Shaping a minibinder against a bacterial CheW-like protein

The target is a bacterial CheW-like domain-containing protein, and the binder is a helical miniprotein of 67 residues. All structures and outcomes here are computed, with no affinity measured.

Target: MKMSVIFEVGALNCALPQREIKEILAMPSLVLPPGMPAILAGFVKLEDQYLPVVDLGRVFQQSPQPLTIDQHLLRLAHHPWLCLVNRVLDLAQLSEPVPVNPGHSFNNCVSGLSSYQGCEIALLEISQLLLQEERLRMVALQEILQARLSDLAPESP

Starting binder: MFKEIIKNMNKEELERLAEEYIEKSRELFRIIKDGDFDLEKQRELFRKLHQINEEIDEIWEELKRFQ

Co-folded model of the target and the binder:
Amino acid sequence: MKMSVIFEVGALNCALPQREIKEILAMPSLVLPPGMPAILAGFVKLEDQYLPVVDLGRVFQQSPQPLTIDQHLLRLAHHPWLCLVNRVLDLAQLSEPVPVNPGHSFNNCVSGLSSYQGCEIALLEISQLLLQEERLRMVALQEILQARLSDLAPESP
Amino acid sequence: MFKEIIKNMNKEELERLAEEYIEKSRELFRIIKDGDFDLEKQRELFRKLHQINEEIDEIWEELKRFQ
């Protein structure tokens, strides 16, 4: 049993254990460098650090949607990036998930299914959200952005 | 200190405490979700939320004594 944050990604209701989430941010302005992996929405500057923002709708291969002010970022506690989600719904106690057929999960990033208030909830496995190539490209872009900030002297919005 | 307090509780007391803490956690989350707080305040509230949920986990672990 785990207290989990429940959120929308397109037509899906998803969850992560609350312990995996460091903070929830209202949708900020994003920096859009050229050459981003398709799954990135952009980068956000927090303090003096650029962090990549992964669009979970793109990870789940949903139709592209315009960014809206109703969207939120989930800053992850144990990974150096954030998830873009459409709407944060609730915090609730979820029981052990029912296993899913691997051929029917989105990129194997759904570890199981649960139910909340009559709705099916997809439990996500953070370690399965990104391909290794995507992770390496994110790190490379983050380093480029950080280096440019250092060369141009400190700047803040 | 929280662990010491709960280890002497019976099953019924632990279940009641879990229900109380779950409701506190959900209420704080609603405040966080619905509020318009700056980043520093948001982080403070989320730290409190994390602490409550850690305590819930400890209560659930202690309830295993009665399985």
């Amino acid at each position: 049993m785990k207290m989990s944050v429940i959120f929308e990604v397109g037509a899906l209701n998803c969850a992560l254990p609350q312990r995996e989430i460091k903070e929830i941010l209202a949708m900020p302005s994003l920096v859009l460098p050229p050459g981003m992996p398709a799954i990135l929405a952009g980068f956000v500057k927090l303090e003096d650090q650029y962090l990549p923002v992964v669009d979970l709708g793109r990870v789940f291969q949903q139709s592209p949607q315009p960014l809206t002010i109703d969207q939120h970022l989930l800053r992850l506690a144990h990974h150096p990036w954030l998830c873009l989600v459409n709407r944060v719904l609730d915090l609730a106690q979820l029981s052990e998930p029912v296993p899913v057929n691997p051929g029917h999960s989105f990129n194997n990033c759904v570890s199981g299914l649960s139910s909340y208030q009559g709705c099916e909830i997809a439990l996500l496995e953070i370690s399965q959200l990104l391909l290794q190539e995507e992770r390496l490209r994110m790190v490379a872009l983050q380093e480029i952005l950080q280096a440019r900030l250092s060369d141009l002297a400190p700047e803040s919005p | 200190m929280f662990k010491e307090i709960i280890k002497n509780m019976n099953k019924e007391e632990l279940e009641r405490l879990a229900e109380e803490y779950i409701e506190k956690s959900r209420e704080l989350f609603r405040i966080i979700k619905d509020g318009d707080f700056d980043l520093e305040k948001q982080r403070e509230l989320f730290r409190k939320l994390h602490q409550i949920n850690e305590e819930i986990d400890e209560i659930w672990e202690e309830l295993k004594r009665f399985q």

The binder lays its second and third helices across the target's strands. From the second, F29 rests on the target's V5, I24, V88, D90 and L91, while R26 forms a salt bridge with the target's D90. From the third, F46 covers target residues I21 to I24, and W60 lies against the target's N-terminus. Each candidate is made from, and compared with, the best design so far, called the parent.

Consider F to A at position 29: better binder, worse binder, or equivalent? Much worse, by prediction. The parent's ring fills a largely hydrophobic patch that alanine's methyl group probably cannot cover. No reliable pose emerges, and F29 stays.

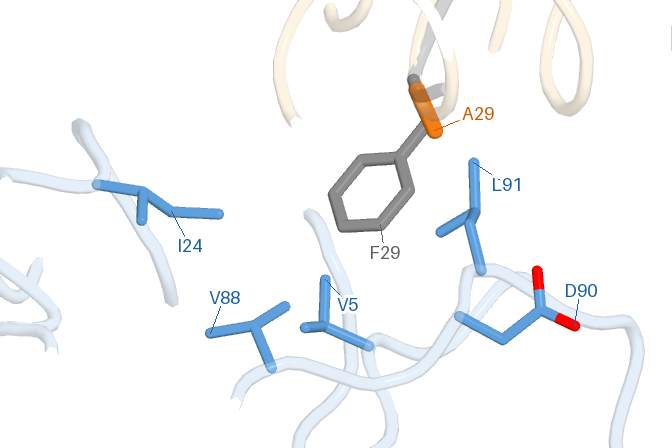
F to A at position 29, overlaid on the parent's pose near target V5, I24 and L91, with the old side chain gray, the new orange and target residues blue. Here and below, any dashes link polar atoms that lie close in one sampled model; the text follows the consensus of the predictions, so the two can differ.

Could L to R at position 39 weaken the interaction? Unlikely; it is predicted to strengthen it greatly. Leucine only rests against the target's acidic E23. Arginine forms salt bridges with the target's E23 and E47 and lies along its L25 and L46. Pairing with two acids apparently outweighs the nearby positive charge of the target's R75. This candidate becomes the parent.

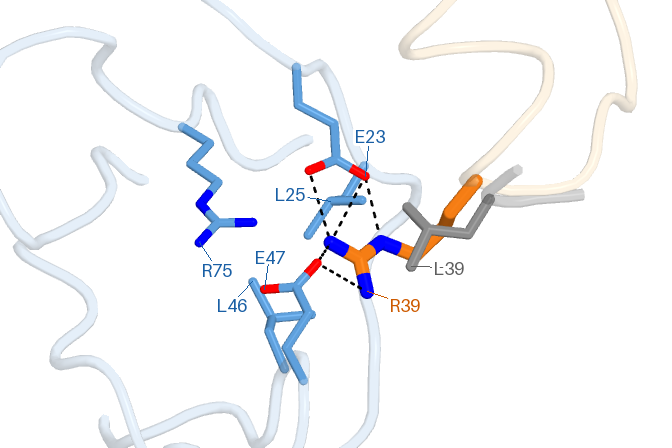
L to R at position 39, with target E23, E47 and R75.

Up, down, or flat: where does F to N at position 46 send predicted binding? Down. The ring spans four target residues, I21 to I24, whereas the small, polar asparagine reaches only E23. In this setting the lost coverage seems to go uncompensated, so the parent stands.

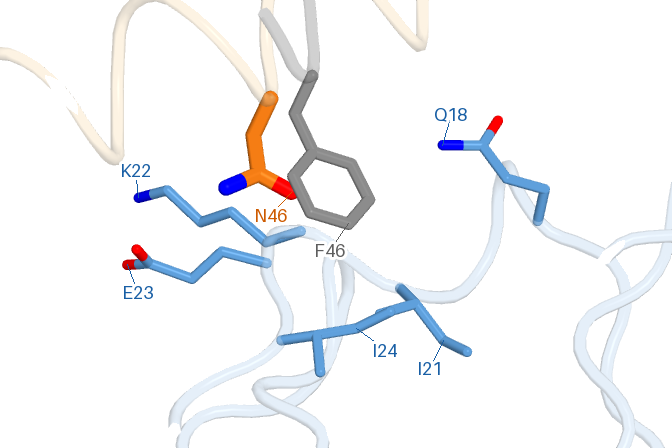
F to N at position 46, with target I21 to I24.

How do we rate F to A at position 29, K to R at 33, F to Y at 46 and L to V at 49 together? As a much worse binder in the model, with no trustworthy pose. Losing the F29 ring is damaging by itself and could account for this, leaving us little to conclude about the other three. None is kept.

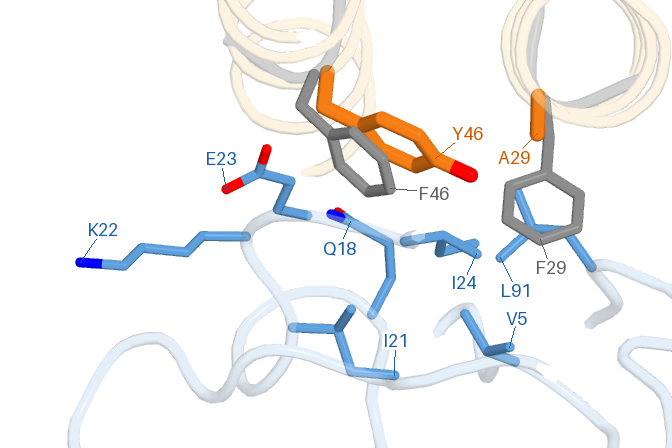
F to Y at position 46 and F to A at 29, overlaid on the parent's pose near target V5, I21 to I24 and L91.

Might S to A at position 25 loosen the complex? Probably not; predicted binding stays similar. Both side chains only graze the target's M3 and L91, so the hydroxyl appears to matter little. The parent remains.

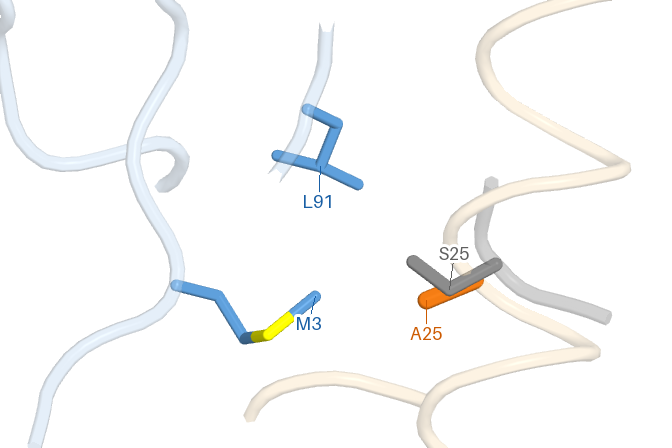
S to A at position 25, with target M3 and L91.

Which way does binding move with Q to N at position 42, F to N at 46, N to V at 53 and D to Y at 57? Up, the model says. N42 gives up glutamine's hydrogen bond to the target's I24 backbone and settles against its L25, while N46 now supplies a bond to that backbone. V53 trades a hydrogen bond to the target's Q18 for nonpolar contact with it, still touching M3. Where aspartate only skims the target's K2, Y57 lies against K2 and R19 and hydrogen bonds to the M3 backbone.

Notice that N46, unfavorable alone, sits within a favorable combination: its neighbors seem to matter. No single replacement can claim the gain, and all four enter the new parent.

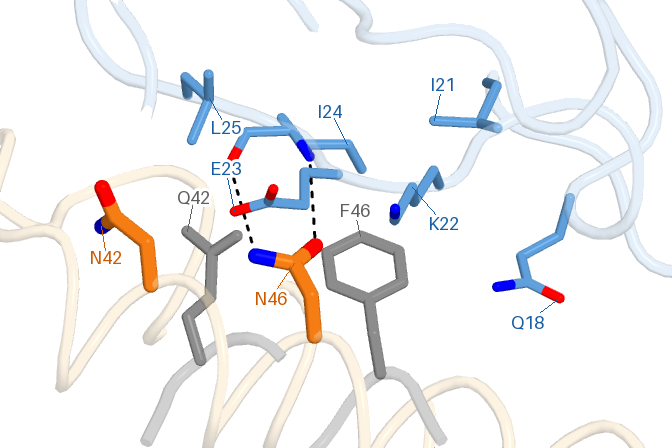
F to N at position 46 and Q to N at 42, with target I21 to L25.

Is I to V at position 22 better, worse, or equivalent? Equivalent, as computed. Valine is one carbon smaller but still reaches the target's M3, which seems to suffice. We keep I22.

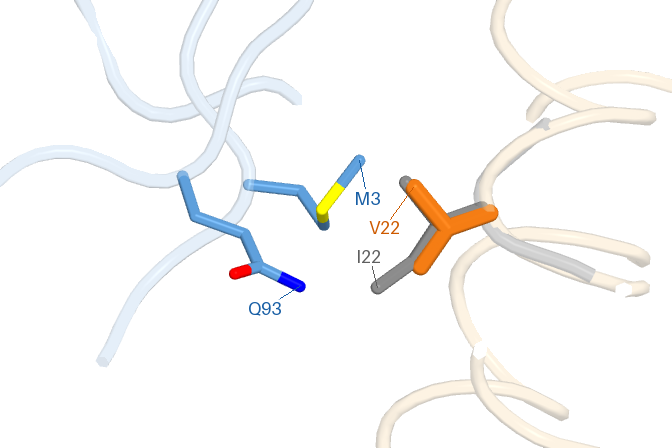
I to V at position 22, with target M3 and Q93.

Could K to N at position 33, F to M at 37, R to K at 43 and N to D at 46 weaken binding? Yes, severely, by prediction, and no dependable pose is found. In the parent, K33 touches the target's V88, F37 covers its L25, A26, P28 and L46, and R43 pairs with its E47. Aspartate at 46 would also put negative charge beside the target's E23. Any of these changes might contribute, and all are dropped.

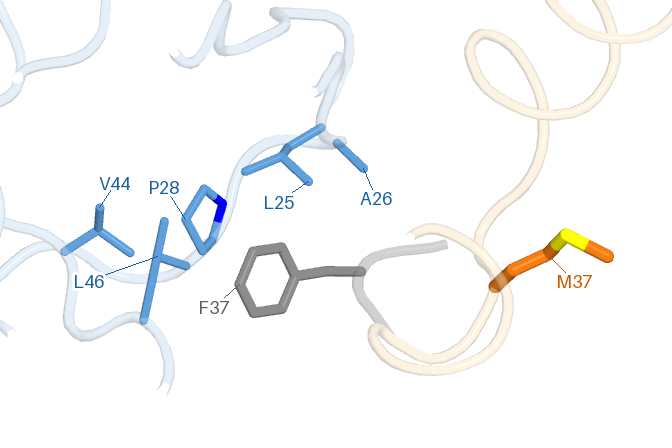
F to M at position 37, overlaid on the parent's pose near target L25, A26, P28 and L46.

Up, down, or flat for K to S at position 7, K to R at 33, H to A at 50 and Y to E at 57? Flat, in the model. Position 7 has no lasting target contact. Alanine loses histidine's hydrogen bonds to the target's Q18 and the backbone of I21 and K22, but R33 adds one to the target's L89 backbone. E57 takes over a salt bridge to the target's R19 from the binder's E54. Gains and losses may cancel, and the parent holds.

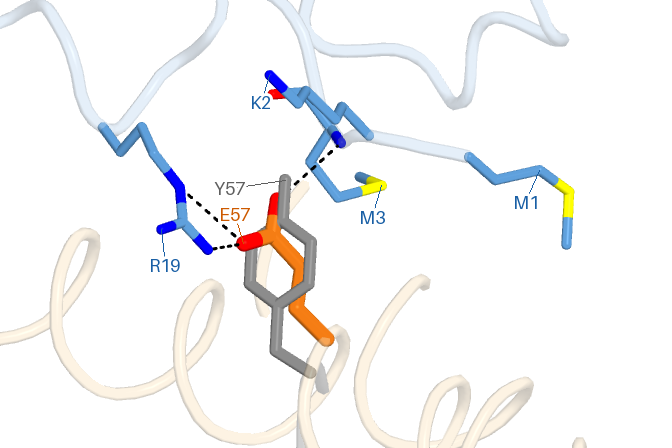
Y to E at position 57, with target M1 to M3 and R19.

What do we make of E to R at position 54? A far worse binder is predicted, without a credible pose. The parent's glutamate pairs with the target's R19, so reversing the charge plausibly turns attraction into repulsion. E54 stays.

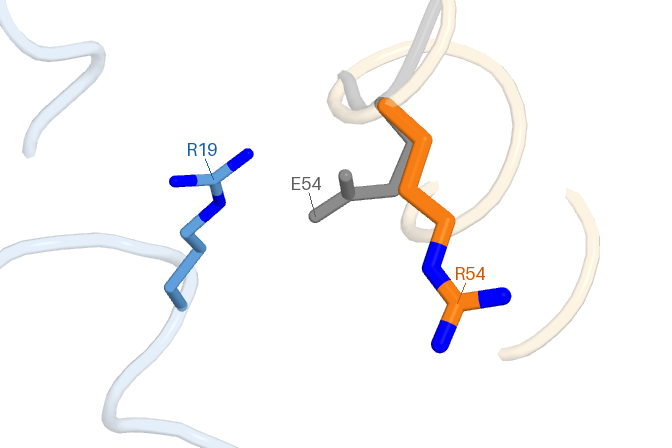
E to R at position 54, overlaid on the parent's pose beside target R19.

Would S to A at position 25, R to A at 26, R to E at 39 and Y to K at 57 weaken the interaction? Yes, a large loss is expected. A26 forfeits the salt bridge to the target's D90 and hydrogen bonds to its Y116 and L91 backbone. E39 abandons the target's E23 and E47, whose charge it now shares, and K57 only brushes the target's R19. With A25 harmless alone earlier, suspicion falls on these three. The candidate is discarded.

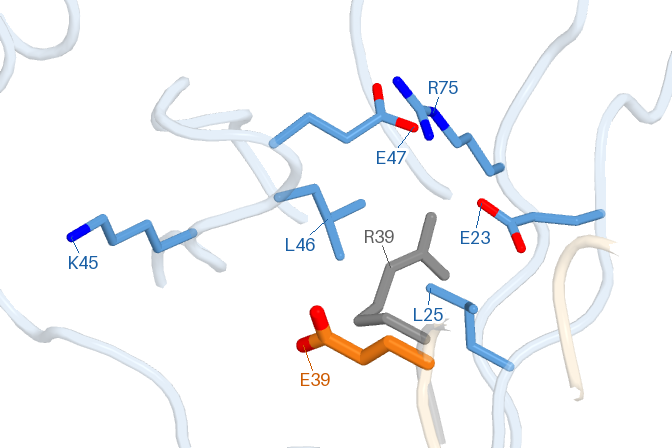
R to E at position 39, with target E23, K45, L46 and E47.

Does R to N at position 39 move predicted binding up, down, or nowhere? Down. Short, neutral asparagine loses both salt bridges and keeps no steady contact. The binder's R43 picks up the target's E23, apparently without making up the difference. Position 39 seems to need reach and positive charge, and arginine remains.

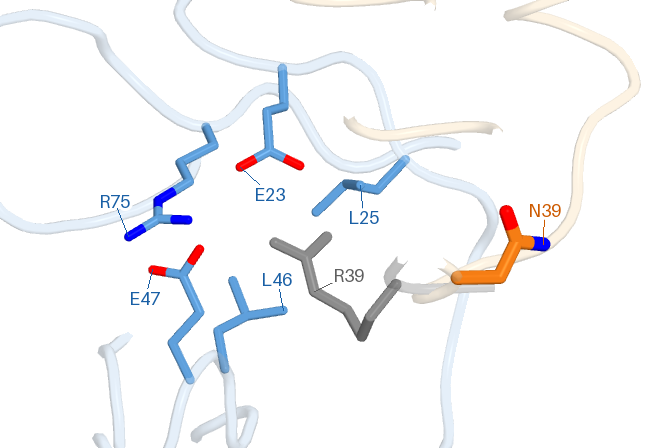
R to N at position 39, with target E23, E47 and R75.

Now judge R to K at position 26: better, worse, or equivalent? The prediction is equivalent. Lysine preserves the salt bridge to the target's D90 and the hydrogen bond to its L91 backbone, losing the bond to Y116, which therefore looks dispensable. The parent is unchanged.

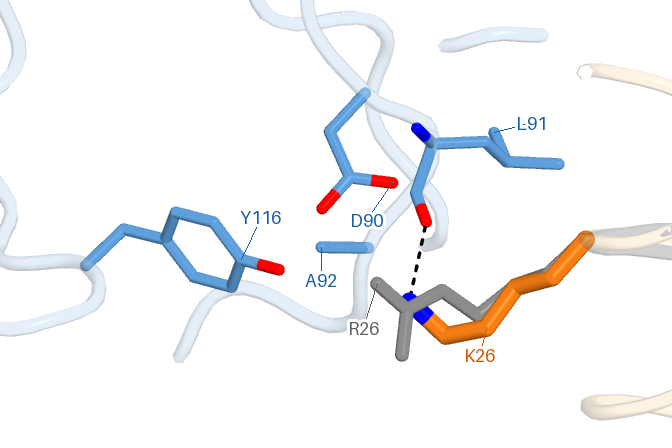
R to K at position 26, with target D90, L91 and Y116.

Could F to A at position 29, K to R at 33, Y to F at 57 and W to G at 60 cost us binding? Yes, heavily, according to the model. The pose shifts, and A29 retains only the target's L91. F57, lacking a hydroxyl, loses the bond to the target's M3 backbone, while G60 gives up nearly all of tryptophan's contact with the target's M1 to M3 and Q93. R33 again bonds to the target's L89 backbone. Removing two large rings probably dominates, though their shares cannot be separated. Nothing carries forward.

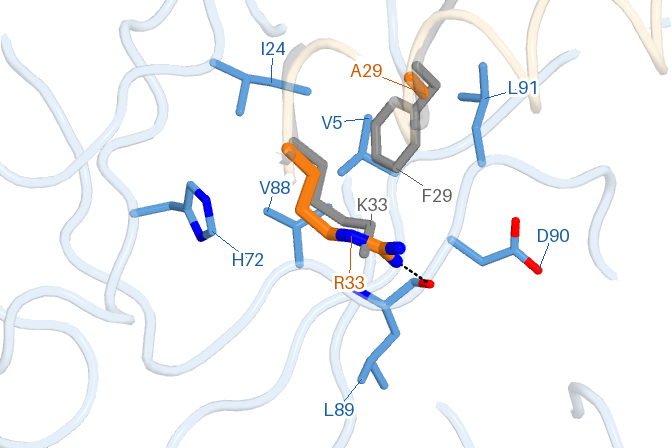
F to A at position 29 and K to R at 33, with target V5, I24, H72 and V88 to L91.

Up, down, or flat with K to R at position 33, N to Y at 46, H to A at 50 and V to A at 53? Sharply down, as predicted. Y46 covers the target's I21 to I24 but loses asparagine's backbone hydrogen bond. A50 and A53 scarcely reach the target's Q18, and position 53 lets go of its M3. Since R33 and A50 appear in an earlier neutral combination, positions 46 and 53 are suspects, though neither is isolated. The parent stays.

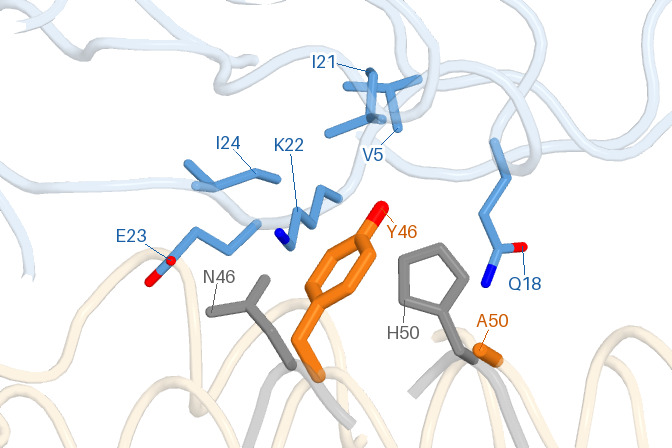
N to Y at position 46 and H to A at 50, with target Q18 and I21 to I24.

Is Y to E at position 57, by itself, better, worse, or equivalent? Equivalent in the computation. Glutamate loses the ring's contact with the target's K2 and R19 but keeps the hydrogen bond to its M3 backbone, suggesting that the ring is optional. We retain Y57.

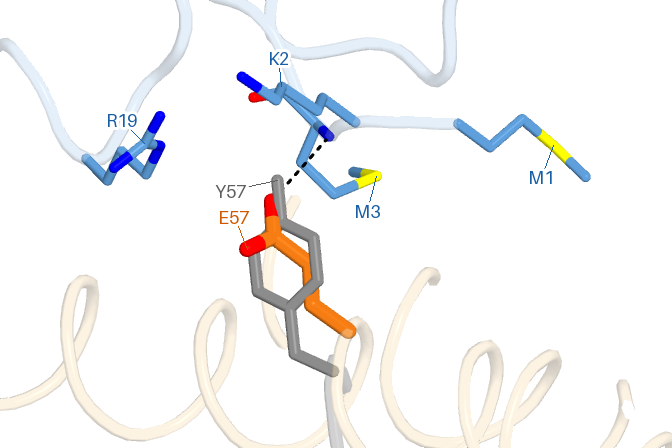
Y to E at position 57, with target M1 to M3 and R19.

The best design thus carries R39, N42, N46, V53 and Y57. Its modelled interface is confident, and it is predicted to bind far better than the start.

Final binder: MFKEIIKNMNKEELERLAEEYIEKSRELFRIIKDGDFDREKNRELNRKLHQIVEEIYEIWEELKRFQ

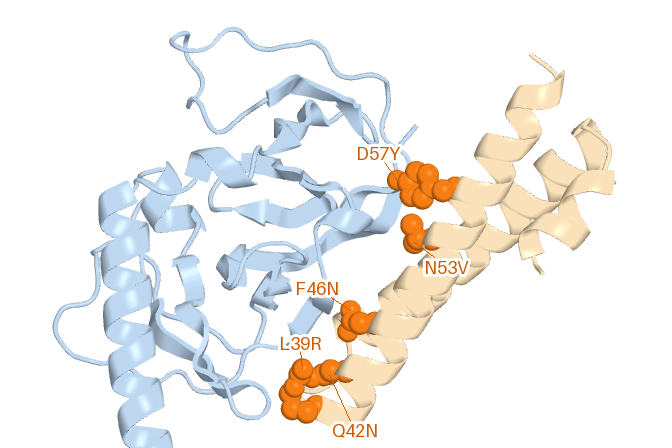
The final complex, with the target pale blue, the binder pale orange and side chains that differ from the start as orange spheres.

What does this target want? The predictions favor a large hydrophobic ring at binder position 29, over the target's V5, I24 and L91, and matched charges around it: arginine at 39 for the target's E23 and E47, glutamate at 54 for its R19, and arginine or lysine at 26 for its D90. They favor N42, N46, V53 and Y57 as a set, with glutamate also accepted at 57. F37 and W60 look worth keeping, though neither is tested alone, while positions 22 and 25 tolerate small changes. They argue against alanine at 29, a short neutral or acidic side chain at 39, positive charge at 54, and asparagine at 46 without its accompanying replacements.